Mutations in a minibinder against a plant bHLH ACT-like domain protein

The target was a bHLH transcription factor ACT-like domain-containing protein from lamiid plants.

Target sequence: MHRRMAMHRKLQILRTLTKSKSVKKSSIIMDAFLYIYKLRLQVEAIQKEYQHLINHIQEVKVEKVGTGYLLVRITCKKGENLLVSILEAFEEMNLNVLQARVTSKHFFGMEAIVQADIDASILNQAIRKIIERQAEYN

Starting binder sequence: MSEKEDETDEEEEIIRLLKSIKKELESNSKLKEYVKIFKKLLENNNFEKIREVIEKFEKEDKQ

Co-folded model of the target and the binder:
């Protein structure tokens, strides 16, 4: 009972999470700051590795999914004008977008069903040129 | 302006920071696992699987 009253629940949490063997509050807090700093270094290393990796992910796939319909799948590095540029190209080609899903938190991802009379390879090349122009580096 | 480290609920602030970095680390620990998977899938040009993994990753990170 008395030992628990001398050690706050908050201090117990810090001590457990940091594997501190200190008993003094100030030492436990110091260990917590060092632990937090170490965790930040780990997070930064993971994020740098991730950024290097996503620069190499680029996929454009255009498939026929029925007469007059194409399935478009795009996965690549994010770009601030990428979605707008792709949609502008669809309008210039007179494509009718029936469904579209777009994600852009970590990657640019798009999956769309479009009504089109053009060959899948023509649409594929057009999309690839837009992505390569946006990326500037390949 | 002078402030002692144990003047107020500094323990609460440190616990909040620790909880924040722990949540960030958990998200980034999952990211590290995804990076390993992405590397293998890229070597095999398996972009259908890469897209599935990305969608899972972004869905989990949204929550």
């Amino acid at each position: 009972m008395h030992r628990r009253m001398a050690m706050h629940r908050k201090l117990q949490i810090l001590r457990t999470l940091t594997k501190s063997k200190s008993v003094k509050k100030s030492s436990i807090i110091m260990d917590a700051f060092l632990y937090i700093y170490k965790l930040r270094l780990q997070v930064e290393a993971i994020q740098k590795e991730y950024q290097h990796l996503i620069n190499h992910i680029q996929e454009v796939k255009v498939e026929k999914v029925g007469t007059g319909y194409l399935l478009v799948r795009i996965t690549c590095k994010k770009g601030e004008n990428l979605l707008v540029s792709i949609l502008e190209a669809f309008e210039e080609m007179n494509l009718n977008v029936l469904q579209a899903r777009v994600t852009s938190k970590h990657f640019f991802g798009m999956e769309a069903i479009v009504q089109a009379d053009i060959d899948a390879s023509i649409l594929n090349q057009a999309i690839r040129k837009i992505i390569e122009r946006q990326a500037e580096y390949n | 302006m002078s402030e002692k480290e144990d003047e107020t609920d500094e323990e609460e602030e440190i616990i909040r920071l620790l909880k924040s970095i722990k949540k960030e680390l958990e998200s980034n620990s999952k990211l590290k696992e995804y990076v390993k998977i992405f590397k293998k899938l890229l070597e095999n040009n398996n972009f259908e699987k890469i897209r599935e993994v990305i969608e899972k990753f972004e869905k989990e990170d949204k929550q």

All structures and effects on binding here were computed rather than measured, and reflect how a structure prediction model judged each interface.

Trial 1 changed the binder's phenylalanine 57 to tyrosine and glutamate 58 to lysine, and scored below the starting design. In the binder's second helix, Phe57 had rested against target Tyr50 and His106, while Glu58 hydrogen-bonded to the backbone of target His106 and Phe107. The variant could not be placed reliably. Lysine cannot accept hydrogen bonds through its side chain as glutamate does, which may have mattered, but the trial did not separate the two mutations. Neither was kept.

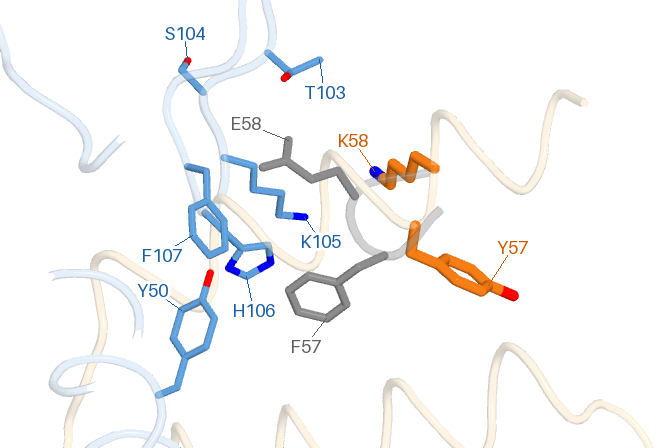
Phenylalanine 57 to tyrosine and glutamate 58 to lysine, overlaid on the earlier pose near target Tyr50, His106 and Phe107, with old side chains gray, new ones orange and target residues blue. Each close-up shows one of several predicted models, with close polar atoms joined by dashes; the text follows the consensus of the predictions, so the two can differ.

In trial 2, glutamate 12 to aspartate was predicted to stabilize the complex, and the variant became the current lead. Both acids, in the binder's first helix, lay against target Lys10 and formed a salt bridge with it. The shorter side chain kept the charge, and the contacts did not explain the gain.

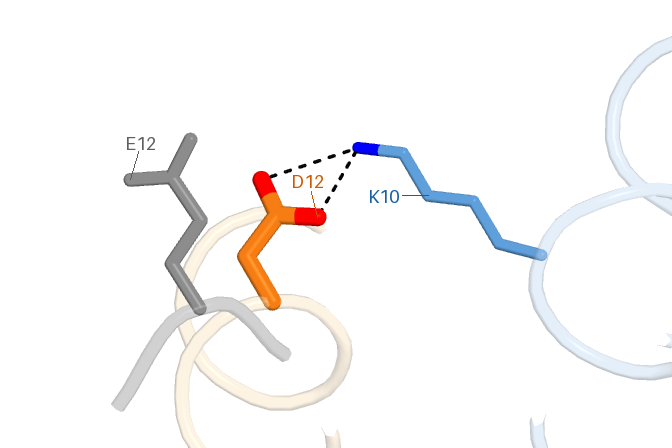
Glutamate 12 to aspartate, with target Lys10.

Trial 3 combined isoleucine 21 to alanine with lysine 22 to phenylalanine. Predicted affinity was far lower, and both were discarded. Midway along the first helix, Ile21 had met target Leu39 and Arg40, while Lys22 lay along target Tyr35 and Leu39 and hydrogen-bonded to the backbone of target Leu17. No dependable binding mode emerged for the variant. Alanine removed hydrophobic bulk and phenylalanine removed a hydrogen-bond donor, so either could have been responsible.

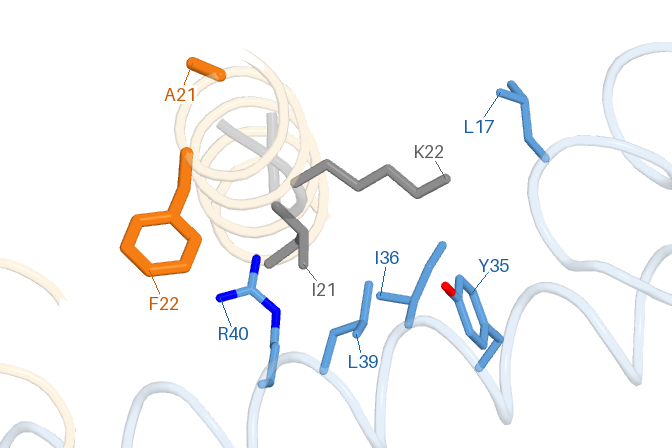
Isoleucine 21 to alanine and lysine 22 to phenylalanine, overlaid on the earlier pose beside target Leu17, Tyr35, Leu39 and Arg40.

With arginine 51 to alanine in trial 4, predicted affinity decreased sharply. From the second helix, Arg51 had reached the target's strands, forming a salt bridge with Glu59 and a hydrogen bond to Thr75, although it also sat near the like charge of target Arg73. Alanine could supply neither bond, and the binder's placement became uncertain. The long, charged side chain apparently anchored this end of the interface, and it was retained.

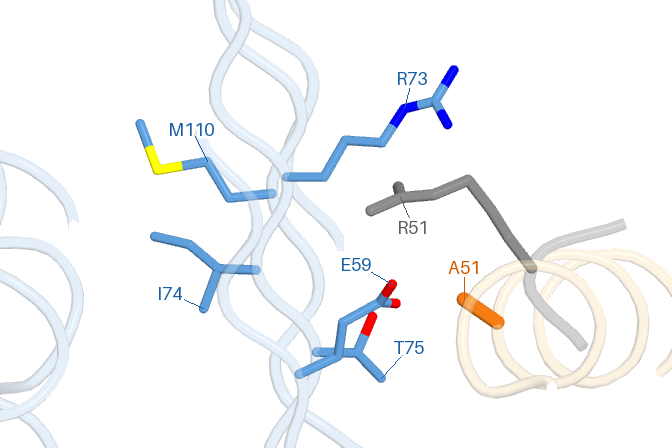
Arginine 51 to alanine, with target Glu59, Arg73 and Thr75.

Trial 5, leucine 18 to proline, scored far below the current lead and was dropped. Leu18 had nestled against target Leu17, Tyr35 and Ile36, and the proline variant had no trustworthy docked position. Proline lacks the backbone amide hydrogen that a helix needs, so it probably distorted the first helix as well as removing a hydrophobic contact.

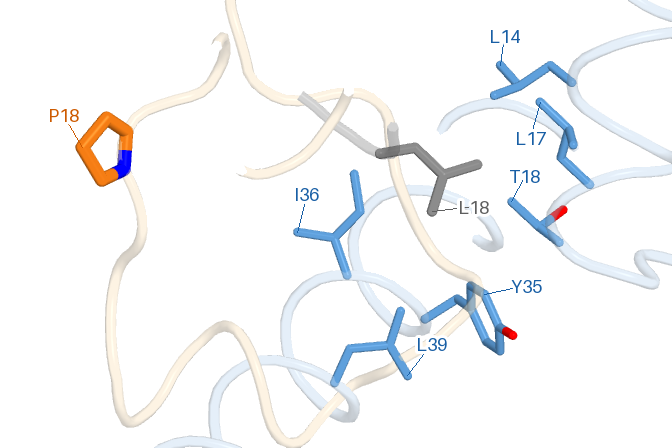
Leucine 18 to proline, overlaid on the earlier pose near target Leu17, Tyr35 and Ile36.

Trial 6 changed phenylalanine 38 to leucine. Predicted affinity increased, making this variant the current lead. Late in the first helix, Phe38 had contacted target Leu53 and Ile57, whereas Leu38 met target Tyr50, and the binder settled into a different position. The salt bridges from binder Glu7 and Glu11 to target Lys25 gave way to bridges from binder Glu10 to Lys25 and from Glu11 to target Lys10. Binder Ile14 gained contact with Lys10 as Asp12 stopped resting against it. The smaller side chain, still hydrophobic, may have let the whole helix seat more comfortably.

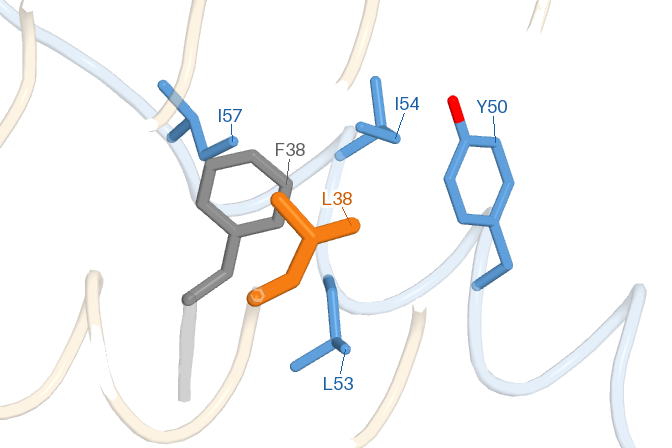
Phenylalanine 38 to leucine, with target Tyr50, Leu53 and Ile57.

In trial 7, glutamate 48 to lysine left predicted affinity essentially unchanged. Glu48, in the second helix, had only grazed target Arg73, and Lys48 found no lasting partner, though binder Glu58 picked up a contact with target Lys105. The position seemed too peripheral for a charge reversal to matter, and the current lead stood.

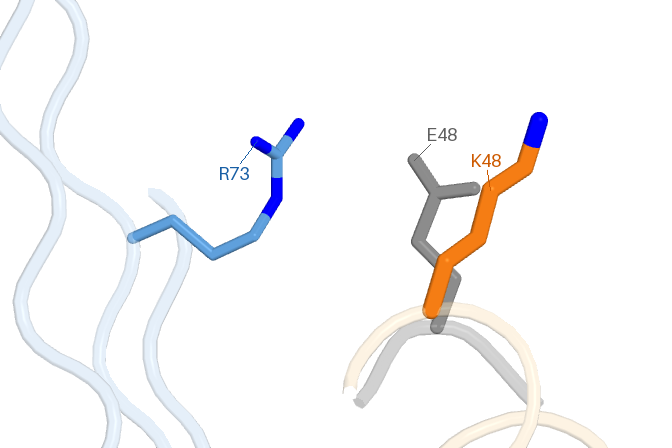
Glutamate 48 to lysine, with target Arg73.

Isoleucine 14 to valine, in trial 8, was predicted to destabilize the complex and was not adopted. Ile14 had lain against target Lys10 and Leu11, while Val14 met target Leu14 and Phe33 instead. Farther along the first helix, binder Leu42 lost touch with target Leu53. Valine is one carbon smaller and may have filled this largely hydrophobic site less well.

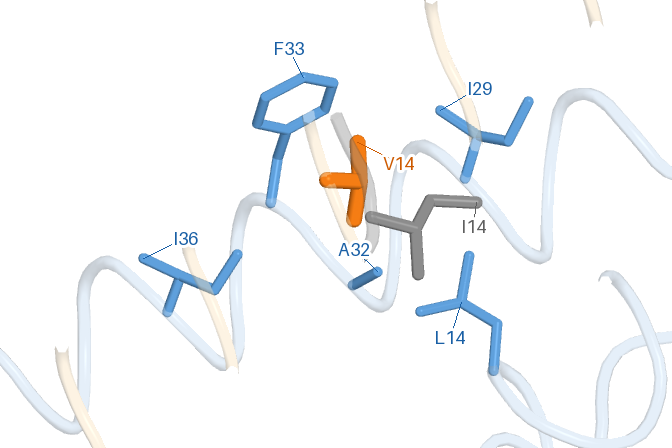
Isoleucine 14 to valine near target Leu14 and Phe33, with the old binder overlaid on the new pose.

Trial 9 paired isoleucine 14 to valine with phenylalanine 47 to tyrosine, and scored below the current lead. Val14 again traded target Lys10 and Leu11 for Leu14 and Phe33, while Tyr47, in the second helix, kept the phenylalanine's contacts with target Ile57 and Glu59. The binder moved, losing the salt bridges from its Glu10 to target Lys25 and its Glu11 to target Lys10. Since valine alone had already lowered predicted affinity, the tyrosine evidently failed to rescue it, but its own effect remained unclear. Both were set aside.

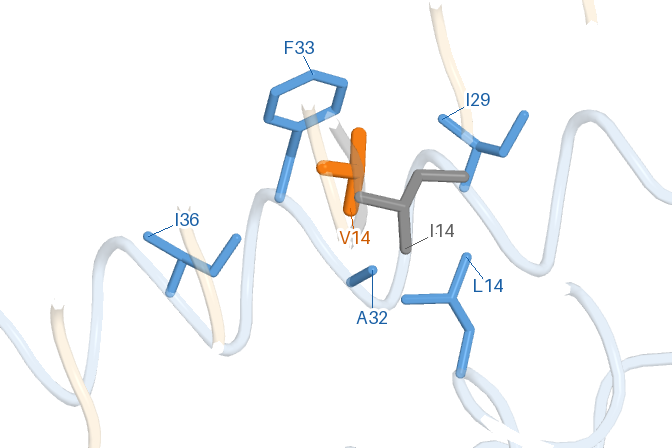
Isoleucine 14 to valine near target Leu14 and Phe33, with the old binder overlaid on the new pose.

Trial 10 changed leucine 31 to isoleucine, and predicted affinity was much lower. In the first helix, Leu31 had touched target Val43, Ile46 and Gln47, while Ile31 met Ile46 and Tyr50. The binder was displaced, and its Glu7 and Glu11 returned to target Lys25 at the expense of the salt bridges gained in trial 6. Isoleucine branches closer to the backbone than leucine, and that shape may have pushed the helices out of their favored alignment. Leucine stayed.

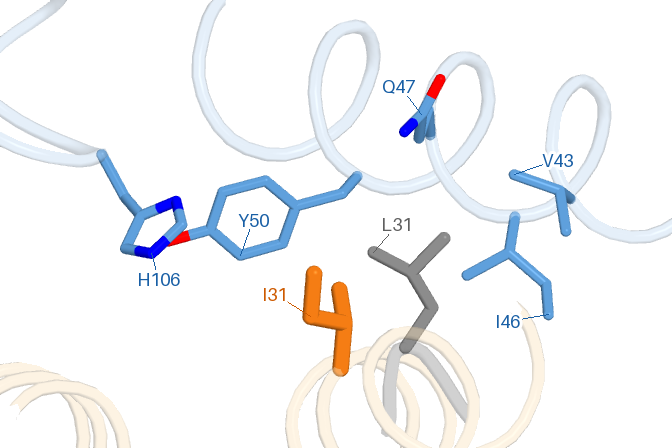
Leucine 31 to isoleucine, with target Val43, Ile46, Gln47 and Tyr50.

Phenylalanine 57 to tyrosine, alone in trial 11, scored level with the current lead and was not carried forward. Either ring leaned on target Tyr50, and the added hydroxyl found no new partner. This pointed toward Lys58 as the trouble in trial 1, although the binder had changed in between.

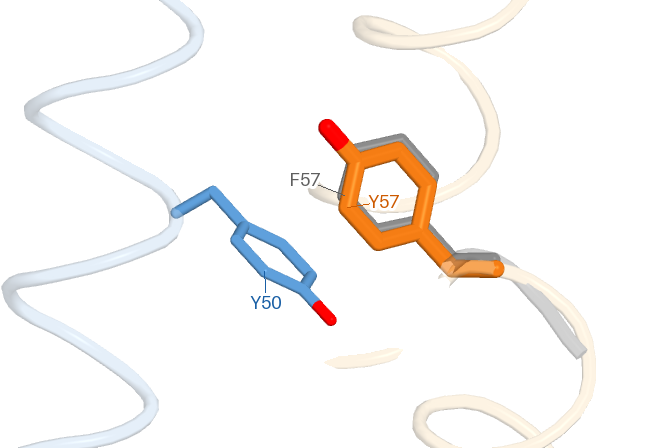
Phenylalanine 57 to tyrosine, with target Tyr50.

Trial 12 introduced serine 27 to lysine and lysine 39 to arginine, both in the first helix. The pair scored above the current lead and replaced it. Lys27, like serine, only brushed target Val43. Arg39 preserved the salt bridge to target Glu49 but lost the lysine's close fit against Glu49 and Leu53. Elsewhere, binder Leu38 reached target Leu53, Phe57 reached target Ile46, and Asp61 hydrogen-bonded to target Gln47, while binder Leu31 and Ile50 lost contacts. The gain may have come from these wider adjustments and could not be assigned to either mutation.

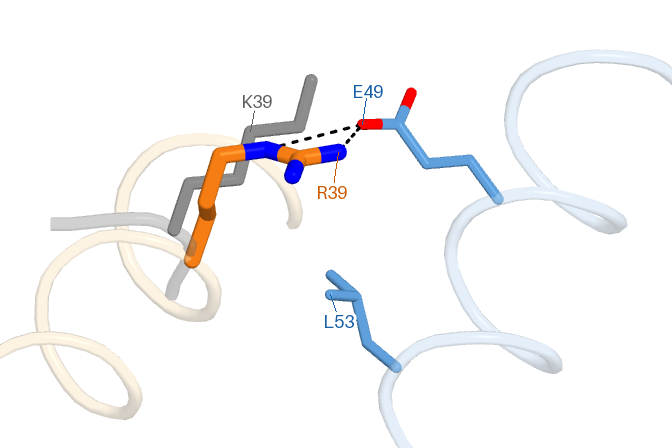
Lysine 39 to arginine, with target Glu49 and Leu53.

In trial 13, serine 2 to proline and aspartate 61 to serine together were predicted to stabilize the complex, giving a new current lead. Position 2, in the binder's opening loop, had no persistent target contact with either residue. Near the end of the second helix, Ser61 kept the hydrogen bond to target Gln47 with a smaller, uncharged side chain. Binder Lys27 now sat against target Val43, and binder Leu18 gained target Lys10. Ser61 was the likelier contributor because it lay at the interface, but the trial did not isolate it.

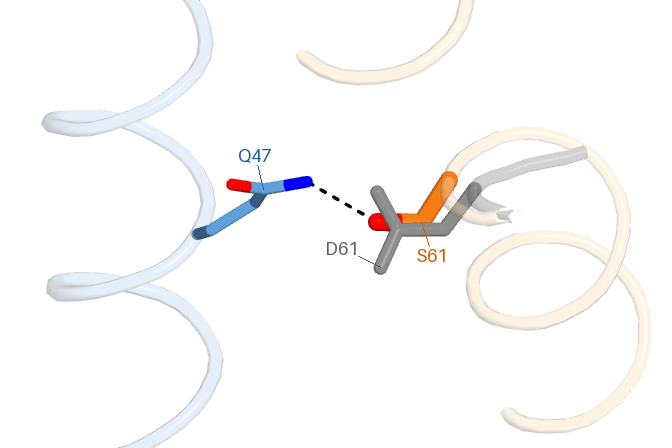
Aspartate 61 to serine, with target Gln47.

Trial 14 made leucine 38 to isoleucine and glutamate 55 to lysine. Predicted affinity decreased, and neither was kept. Ile38 touched target Tyr50 and Leu53 just as leucine had. Glu55, in the second helix, had skimmed target His106 and Phe107, and Lys55 held no regular contact. Binder Arg51 gained a salt bridge to target Glu59 but lost target Phe107, and binder Phe57 lost target Ile46. Either the altered branching or the reversed charge could have caused the decline.

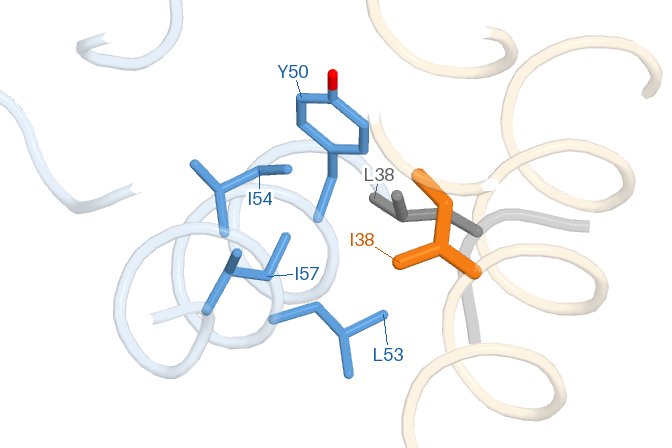
Leucine 38 to isoleucine, with target Tyr50 and Leu53.

Trial 15 reverted proline 2 to serine and arginine 39 to lysine, with no appreciable change in predicted affinity, so the current lead remained. Position 2 still had no stable partner, and both basic residues at 39 bridged to target Glu49 and touched target Leu53. Unless the reversions offset each other, this suggested that Lys27 and Ser61 had mattered more in trials 12 and 13.

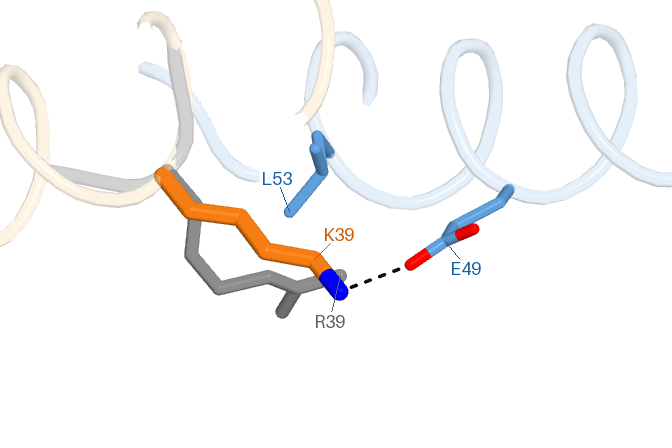
Arginine 39 to lysine, with target Glu49 and Leu53.

Trial 16, glutamate 11 to tyrosine with isoleucine 15 to tyrosine, was predicted to destabilize the complex severely, and both were rejected. Glu11 had formed salt bridges with target Arg3 and Lys10, whereas Tyr11 spread over target Met7, Lys10, Leu11 and Ile29. Ile15 had touched Lys10, and Tyr15 added target Ile13 and Leu14 and a hydrogen bond to the Lys10 backbone. The binder repositioned, and its Glu7 and Glu10 lost their bridges to target Arg4 and Lys25. Broader aromatic contact apparently could not make up for the lost charge pairing, though neither tyrosine was tested alone.

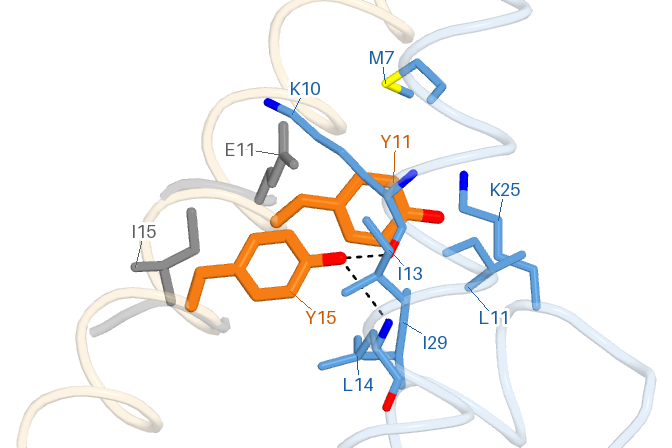
Glutamate 11 to tyrosine and isoleucine 15 to tyrosine near target Met7, Lys10, Leu11, Ile13 and Leu14, with the old binder overlaid on the new pose.

The best design overall came from trial 13. It carried Pro2, Asp12, Lys27, Leu38, Arg39 and Ser61, scored far above the starting design, and had a confidently predicted interface.

Final binder sequence: MPEKEDETDEEDEIIRLLKSIKKELEKNSKLKEYVKILRKLLENNNFEKIREVIEKFEKESKQ

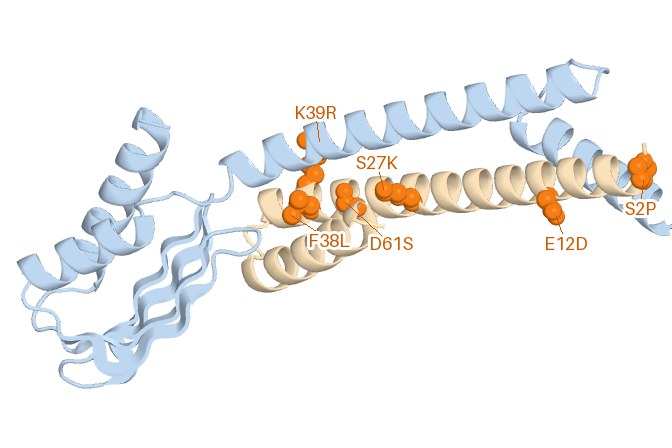
The whole final complex, with the target pale blue, the binder pale orange and side chains that differ from the start shown as orange spheres.

For this target, the predictions favored acids at binder positions 7, 10 and 11, facing target Arg3, Arg4, Lys10 and Lys25, followed by an unbroken helix with a hydrophobic face. On that face they favored isoleucine over valine at 14, leucine over isoleucine at 31 and leucine over phenylalanine at 38, with Leu18 and Ile21 retained. Either lysine or arginine at 39 suited target Glu49. Aspartate was preferred at 12 for unclear reasons, and the support for Lys27 was indirect.

In the binder's second helix, the predictions favored Arg51, which in the final model bonded to target Ile74, Thr75 and Glu111. They also supported an aromatic ring at 57 against target Tyr50 and, less directly, Glu58 beside it and a small polar residue at 61 for target Gln47. Positions 2 and 48 appeared tolerant. The changes most strongly disfavored were proline at 18, alanine at 51, isoleucine at 31, alanine at 21 combined with phenylalanine at 22, and paired tyrosines at 11 and 15.